The surface covered by the binder in this account was formed by a short helical stretch, several strands and the loops around them. It belonged to a DUF3024 domain-containing protein from Gammaproteobacteria, and the binder was a helical minibinder of 76 residues. Nothing here was measured: every structure and binding outcome is a computed prediction.

Target sequence: MSQYTFPVTPQLNAISEFLSEAHARIQQNFTTINPVVGINQQMRASGIPADVITIDCLTSNRRILIILHDSTPDVARYQFGKRDRDPEKAYREIALNALTADQLYQWMGEYFSE

Starting binder: SLERLEELAEELVEKPKKGDVEEVLAGIYRLQKKLEEMMREGKREEVIRLLERMAEKYPKAREYFEVLIRMVRRMQ

Here is the predicted structure of the unmutated complex.
């Protein structure tokens, strides 16, 4: 049973697996960080071939935002922002194969601990 | 307010798709923030009725509004 409105792309599946591992490691090593992961397919519903991942720290109101666009399947676009503000215009890029569980763990541990 | 929610949703469906993914994403997150606010205010059924009306008003965007309705029903 799919939790997703649209089929899961290979890149979304890969990042989701790494994120699940990183999330578990964060819960093991941090007592004040309990990230909430969301998958947003509203862009796809509106006709743009992209999925969005949000990683939210409710305590600090911070958000890591990741865009996975089908036309650039080897790249993820990301930014570090806040849940109560609009996303910034500028995004940074990272190779998809560099966005590992270790990298996600470091992002969450560093950004959500500030 | 329901009026602000309707404005945000209309911006995402009335215009041709923007060539700028970042602008569309910003609109999606403004809409999501407003939906969360309205869920905290206990207005779930009012929001669902609005979204159903918008699905009728914009037949070519019906799938989009049905996605939003499913999301609202699952929100805490």
């Amino acid at each position: 049973m799919s939790q997703y409105t649209f089929p899961v792309t290979p890149q979304l599946n890969a990042i989701s697996e790494f994120l699940s591992e990183a999330h578990a490691r964060i819960q093991q090593n941090f007592t004040t960080i309990n990230p909430v992961v969301g998958i947003n397919q509203q862009m796809r519903a509106s006709g743009i071939p992209a999925d969005v991942i949000t990683i939210d720290c409710l305590t600090s109101n911070r958000r890591i935002l990741i865009i996975l666009h089908d036309s650039t399947p080897d790249v993820a676009r990301y930014q570090f922002g806040k849940r109560d503000r609009d996303p910034e215009k500028a995004y940074r890029e990272i190779a998809l194969n560099a966005l590992t569980a270790d990298q996600l763990y470091q992002w969450m541990g560093e950004y959500f601990s500030e | 307010s329901l009026e602000r929610l309707e404005e945000l949703a209309e911006e995402l469906v009335e215009k041709p798709k923007k060539g700028d993914v970042e602008e569309v994403l910003a609109g999606i997150y403004r809409l999501q923030k407003k939906l969360e606010e309205m869920m905290r205010e206990g207005k779930r059924e009012e929001v669902i009725r609005l979204l159903e009306r918008m699905a009728e008003k914009y037949p070519k965007a019906r799938e989009y509004f049905e996605v939003l309705i499913r999301m609202v029903r699952r929100m805490q």

Each variant made one change to the best design so far, the incumbent, and was compared with it. The starting binder had no dependable modelled position on the target, so its contacts were unknown.

The first change, E22D, shortened an acidic side chain in the binder's second helix. For this variant, the predicted strength of binding shrank. Asp22 had no reliable placement either. Aspartate reaches less far than glutamate and suits helices less well, and either difference could have mattered.

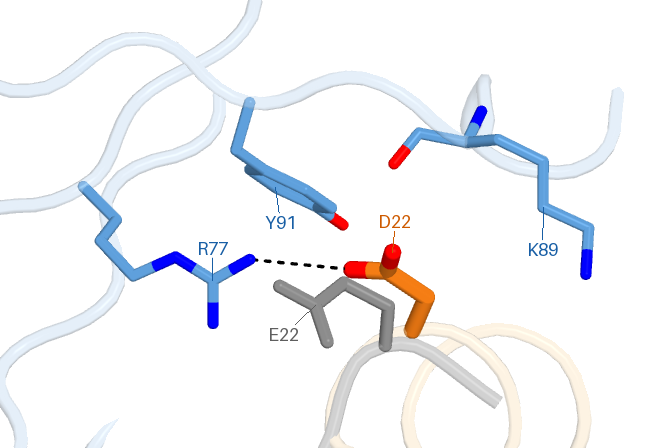
E22D near target Arg77, Lys89 and Tyr91, with the old side chain in gray, the new one in orange and the target's residues in blue. Throughout, dashed lines are the polar contacts of just the one model drawn; the text follows the consensus of the predictions, so the two can differ.

V67Q replaced a small nonpolar residue in the fourth helix, its partners unknown, with a longer polar one. The modelled complex formed less readily. The arrangement stayed uncertain, though an amide could have been a poor substitute if this spot needed nonpolar packing.

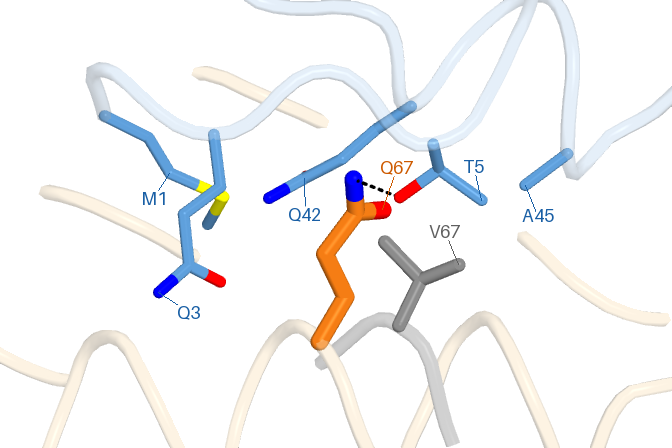
V67Q beside target Met1, Gln3, Thr5, Gln42 and Ala45.

Further along that helix, R70K exchanged one positive residue for another. The calculation suggested unchanged binding to the target. Neither side chain could be placed with confidence, and keeping the charge may have made the swap harmless.

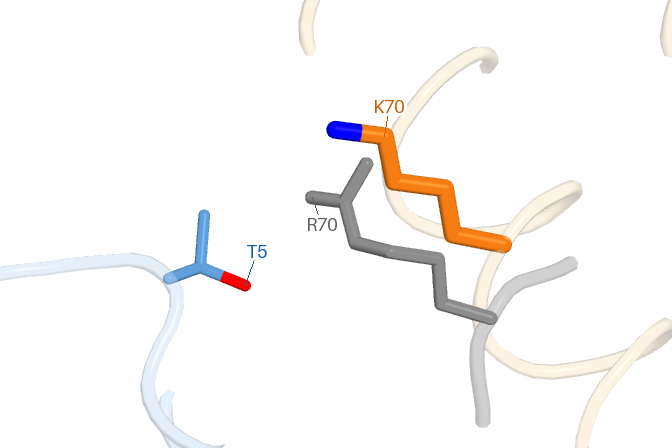
R70K shown with target Thr5.

V21I added one carbon to Val21, a second-helix residue with no established partner. Against the incumbent, it was predicted to be equivalent. Ile21 rested against target Met43, a natural nonpolar pairing, but the contact brought no clear advantage and the change was not kept.

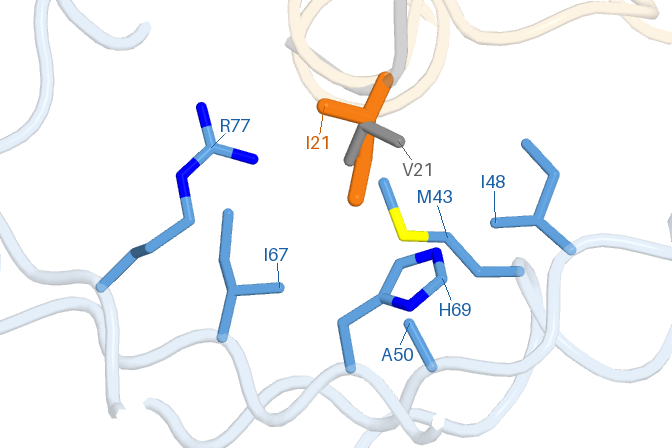
V21I among target Met43, Ile48, Ala50, Ile67, His69 and Arg77.

Y29D put a small acid in place of the second helix's Tyr29, whose contacts were likewise unresolved. Predicted binding weakened. No trustworthy complex emerged, but losing a broad ring and gaining a charge would both be costly if this position faced a nonpolar surface.

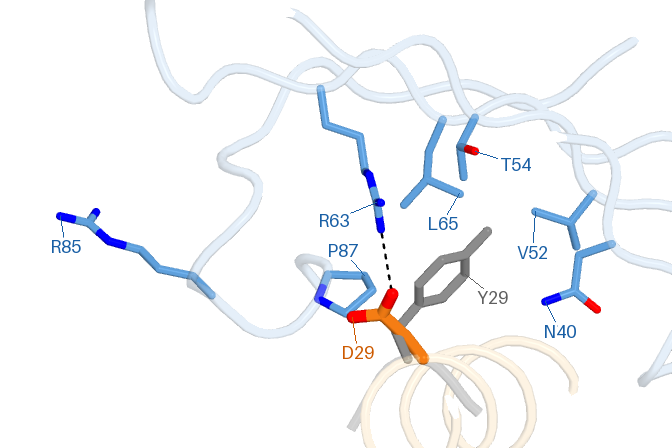
Y29D with target Asn40, Val52, Thr54, Arg63, Leu65, Arg85 and Pro87.

E11K reversed a charge in the first helix, at a residue with no known target contact. The complex was expected to form as readily as before. The binder's position remained unsettled, and the indifference to charge hinted that this residue faced solvent.

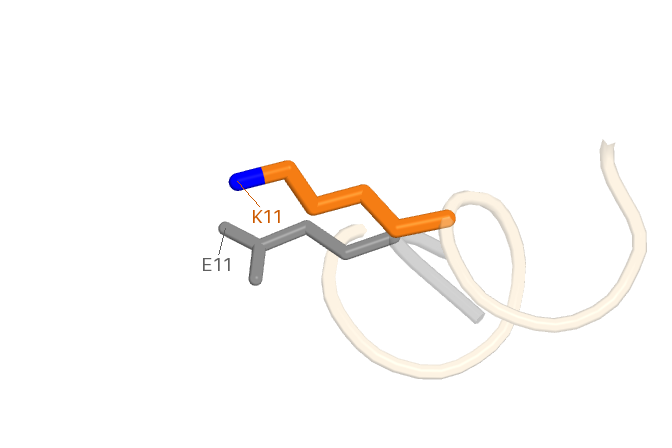
E11K, with no target residue close enough to be drawn.

A26Y swapped the second helix's tiny Ala26, also of uncertain surroundings, for a large aromatic residue. Modelling suggested poorer binding. Tyr26 yielded no firm contacts to inspect, though a ring may simply have needed more room than was available.

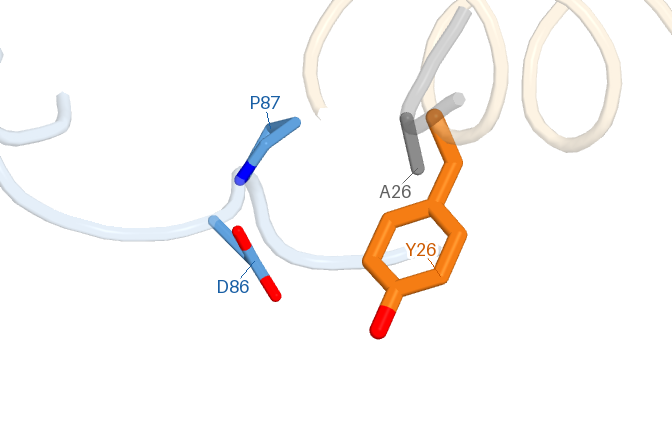
A26Y next to target Asp86 and Pro87.

K17R altered a first-helix lysine with no assigned partner while preserving its charge. The predicted affinity matched the incumbent's. The docking was still indefinite, and nothing indicated a use for arginine's extra hydrogen-bonding groups.

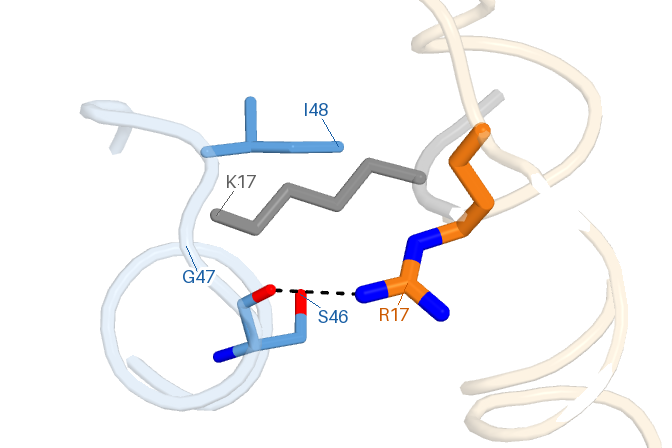
K17R near target Ser46, Gly47 and Ile48.

R30A cut the second helix's Arg30, whose role was not yet visible, down to a methyl group. The computed strength of binding fell. Again no convincing complex formed. Since alanine is comfortable in helices, the loss more likely reflected the missing charge or reach than a damaged helix.

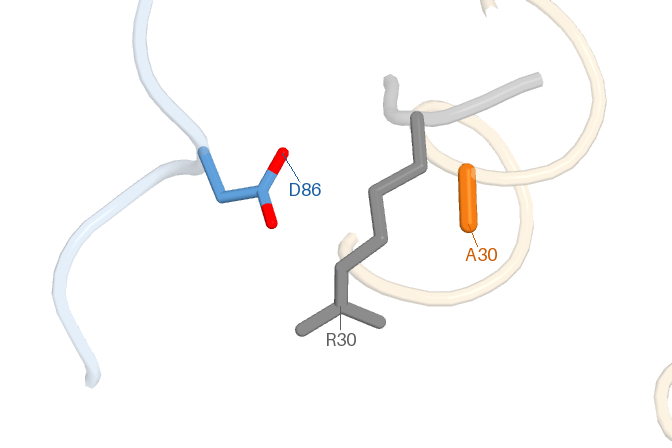
R30A shown with target Asp86.

Y29K returned to the unplaced Tyr29, this time with a flexible, positive side chain. The complex was predicted to form less readily. Lys29 had no dependable contacts. With both charges now disfavored here, the position appeared to prefer a neutral side chain or a ring.

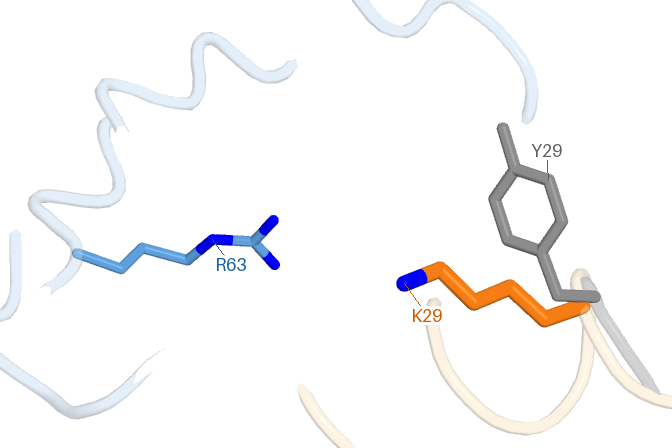
Y29K near target Arg63, with the old binder laid onto the new pose.

L31Y introduced a bulkier, partly polar side chain at Leu31 in the second helix, another residue without defined target contacts. The prediction pointed to poorer binding. The model was too uncertain to say why, although disturbed packing between the binder's own helices was one possibility.

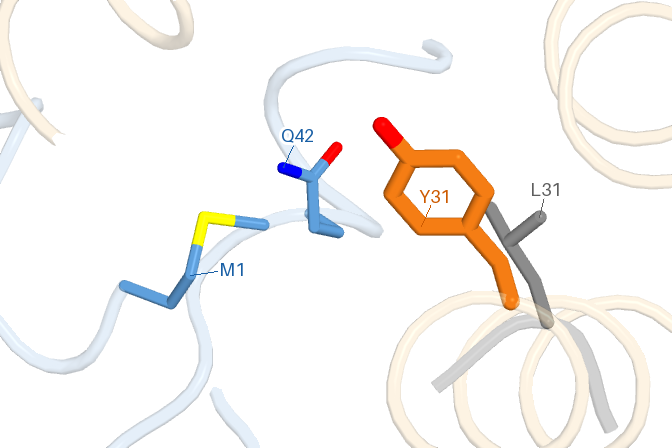
L31Y with target Met1 and Gln42.

E63K reversed the charge of Glu63 in the fourth helix, for which no partner was yet known. Compared with the incumbent, modelled binding was about equal. Lys63 lay against target Phe6. Both glutamate and lysine have a hydrocarbon stem that can lean on a ring, which may explain why the charge mattered little. The starting design remained the incumbent.

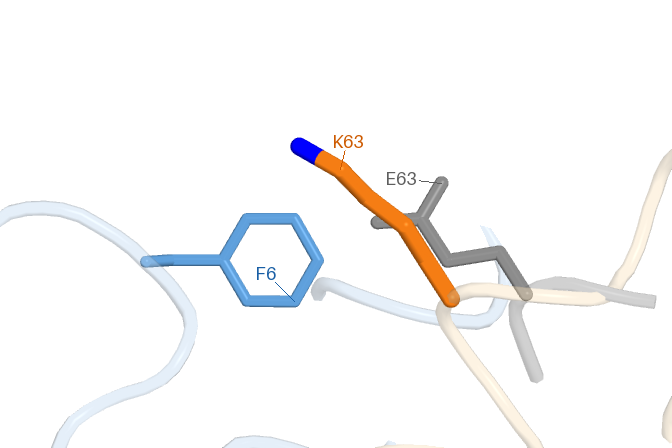
E63K beside target Phe6.

Y29F removed only the hydroxyl from Tyr29, still without a reliable placement. The predicted strength of binding grew, and this variant became the incumbent. In a now well-defined complex, Phe29 nestled against target Thr54 and Leu65 on the strands and Pro87 in a loop. This largely nonpolar patch offered one explanation for all the results at position 29: it welcomed a plain ring, while a hydroxyl or a charge had to give up water with too little in return.

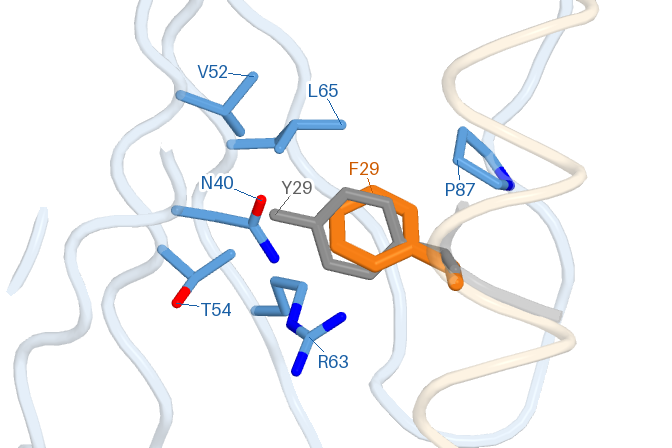
Y29F among target Asn40, Val52, Thr54, Arg63, Leu65 and Pro87.

R70K was then tried on the new incumbent, where Arg70 just grazed target Thr5. The modelled complex formed as readily as before. Lys70 made no lasting contact with the target, so the touch on Thr5 was evidently worth little. Arg70 stayed.

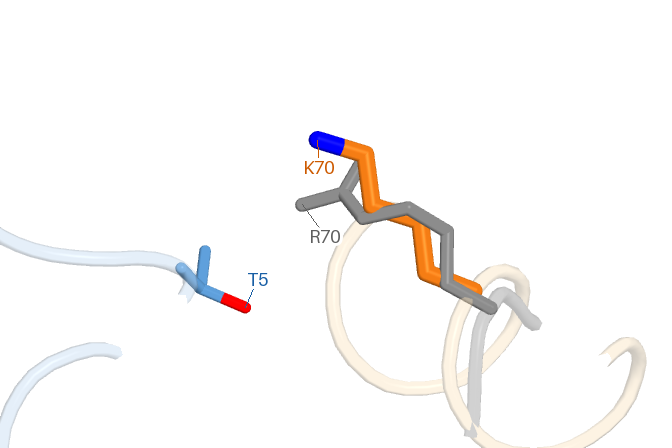
R70K on the Phe29 binder, shown with target Thr5.

P16V replaced a first-helix proline that had no consistent contact with the target. The calculation suggested better binding, and the change was carried forward. Val16 only brushed target Ser46 and Ile48, but the whole binder shifted. Its Val21 and Glu22 gained contact with target Ile67, and its Val24 moved from target Ile48 to Met43, while its Ile28 lost touch with target Gln42 and Met43. Valine restores the backbone amide hydrogen that proline lacks, so the benefit may have come from a relaxed backbone and the resulting repacking more than from the new side chain's light contacts.

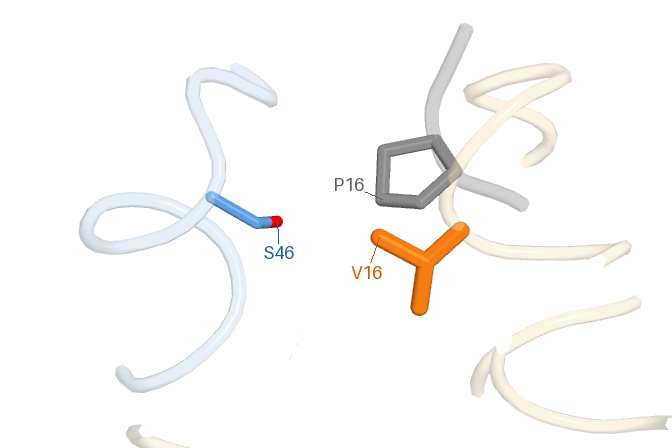
P16V near target Ser46.

R30V placed a short, branched residue where Arg30 had lain against target Asp86 and formed a salt bridge with it. Relative to the incumbent, predicted binding was far weaker. The binder no longer held any definite position. Like alanine earlier, valine could neither reach the aspartate nor complement its charge, which suggested that this ion pair anchored the complex. Valine's poorer fit in helices may have added to the damage.

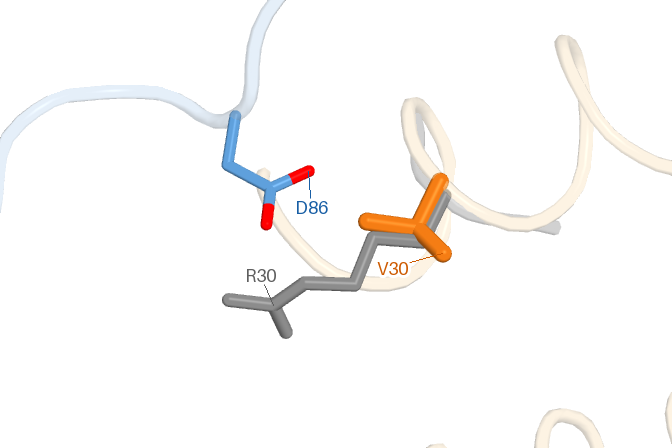
R30V with target Asp86, the variant laid onto the earlier design's pose.

E22Y changed a glutamate that touched target Ile67 and Tyr91 and made a salt bridge with target Arg77. The expected strength of binding shrank. The binder adopted a different pose, with Tyr22 against target Ile67, His69 and Arg77 and hydrogen-bonded to Thr72. These contacts apparently did not repay the lost ion pair and the rearrangement. Together with E22D, this suggested that the position benefited from both glutamate's charge and its length.

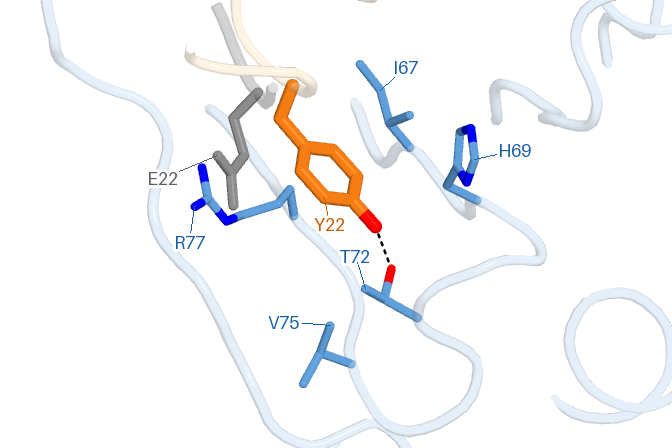
E22Y with target Ile67, His69, Thr72, Val75 and Arg77, the old binder laid onto the new pose.

A61Q lengthened a loop alanine that had made no regular contact with the target. The complex was predicted to form far more readily, and this variant became the incumbent. Gln61 itself only skimmed target Ser46. Elsewhere, binder Val16 settled against Ser46, Val24 regained target Ile48 and Ile28 regained target Gln42, while Val21 and Glu22 left target Ile67 and Phe29 left target Arg63. So slight a direct contact did not explain so large a gain. Glutamine may instead have helped seat the binder against the target's helical stretch.

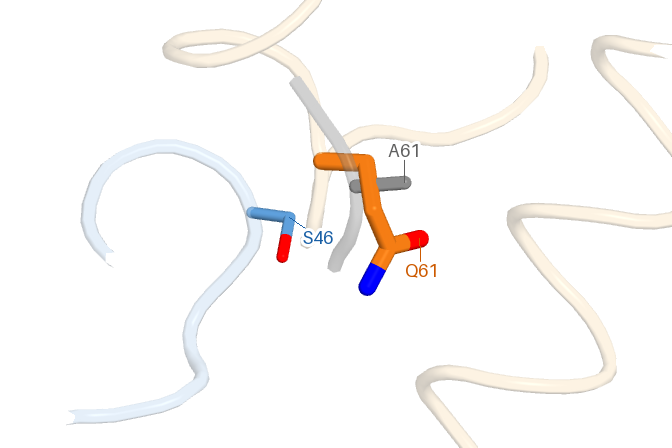
A61Q near target Ser46, with the old binder laid onto the new pose.

That variant, carrying Y29F, P16V and A61Q, was the best design overall. It was predicted to bind far better than the starting binder, through a confidently modelled interface.

Final binder: SLERLEELAEELVEKVKKGDVEEVLAGIFRLQKKLEEMMREGKREEVIRLLERMAEKYPKQREYFEVLIRMVRRMQ

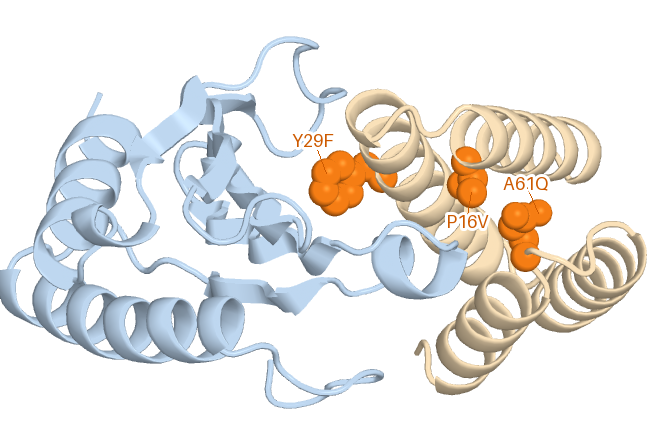
The whole final complex, with the target in pale blue, the binder in pale orange and the side chains that differ from the start as orange spheres.

The predictions favored a binder whose second helix presented a nonpolar face to this target. Binder Val21, Val24, Leu25 and Ile28 gathered around target Met43, with Leu25 also reaching target Val52 and Ile67. Position 29 did best with a plain aromatic ring against target Thr54, Leu65 and Pro87, and position 26 with a small side chain beside Pro87. Polar residues bordered this face: binder Arg30 paired with target Asp86, Glu23 paired with target Lys89, and Glu22 lay against target Tyr91. Binder Gln32 and Tyr64 hydrogen-bonded to target Gln42, while Tyr64 and Val67 covered target Ala45. Of these residues, Glu23, Val24, Leu25, Ile28, Gln32 and Tyr64 were never varied, so their importance rested on the modelled contacts alone.

Near target Ser46, the predictions preferred valine to proline at binder position 16 and glutamine to alanine at 61, probably in part for indirect reasons. They were indifferent to the swaps tried at 11, 17, 21, 63 and 70. What they disfavored was a charge or hydroxyl at 29, a short uncharged residue at 30, tyrosine at 26 or 31, glutamine at 67, and either aspartate or tyrosine in place of Glu22.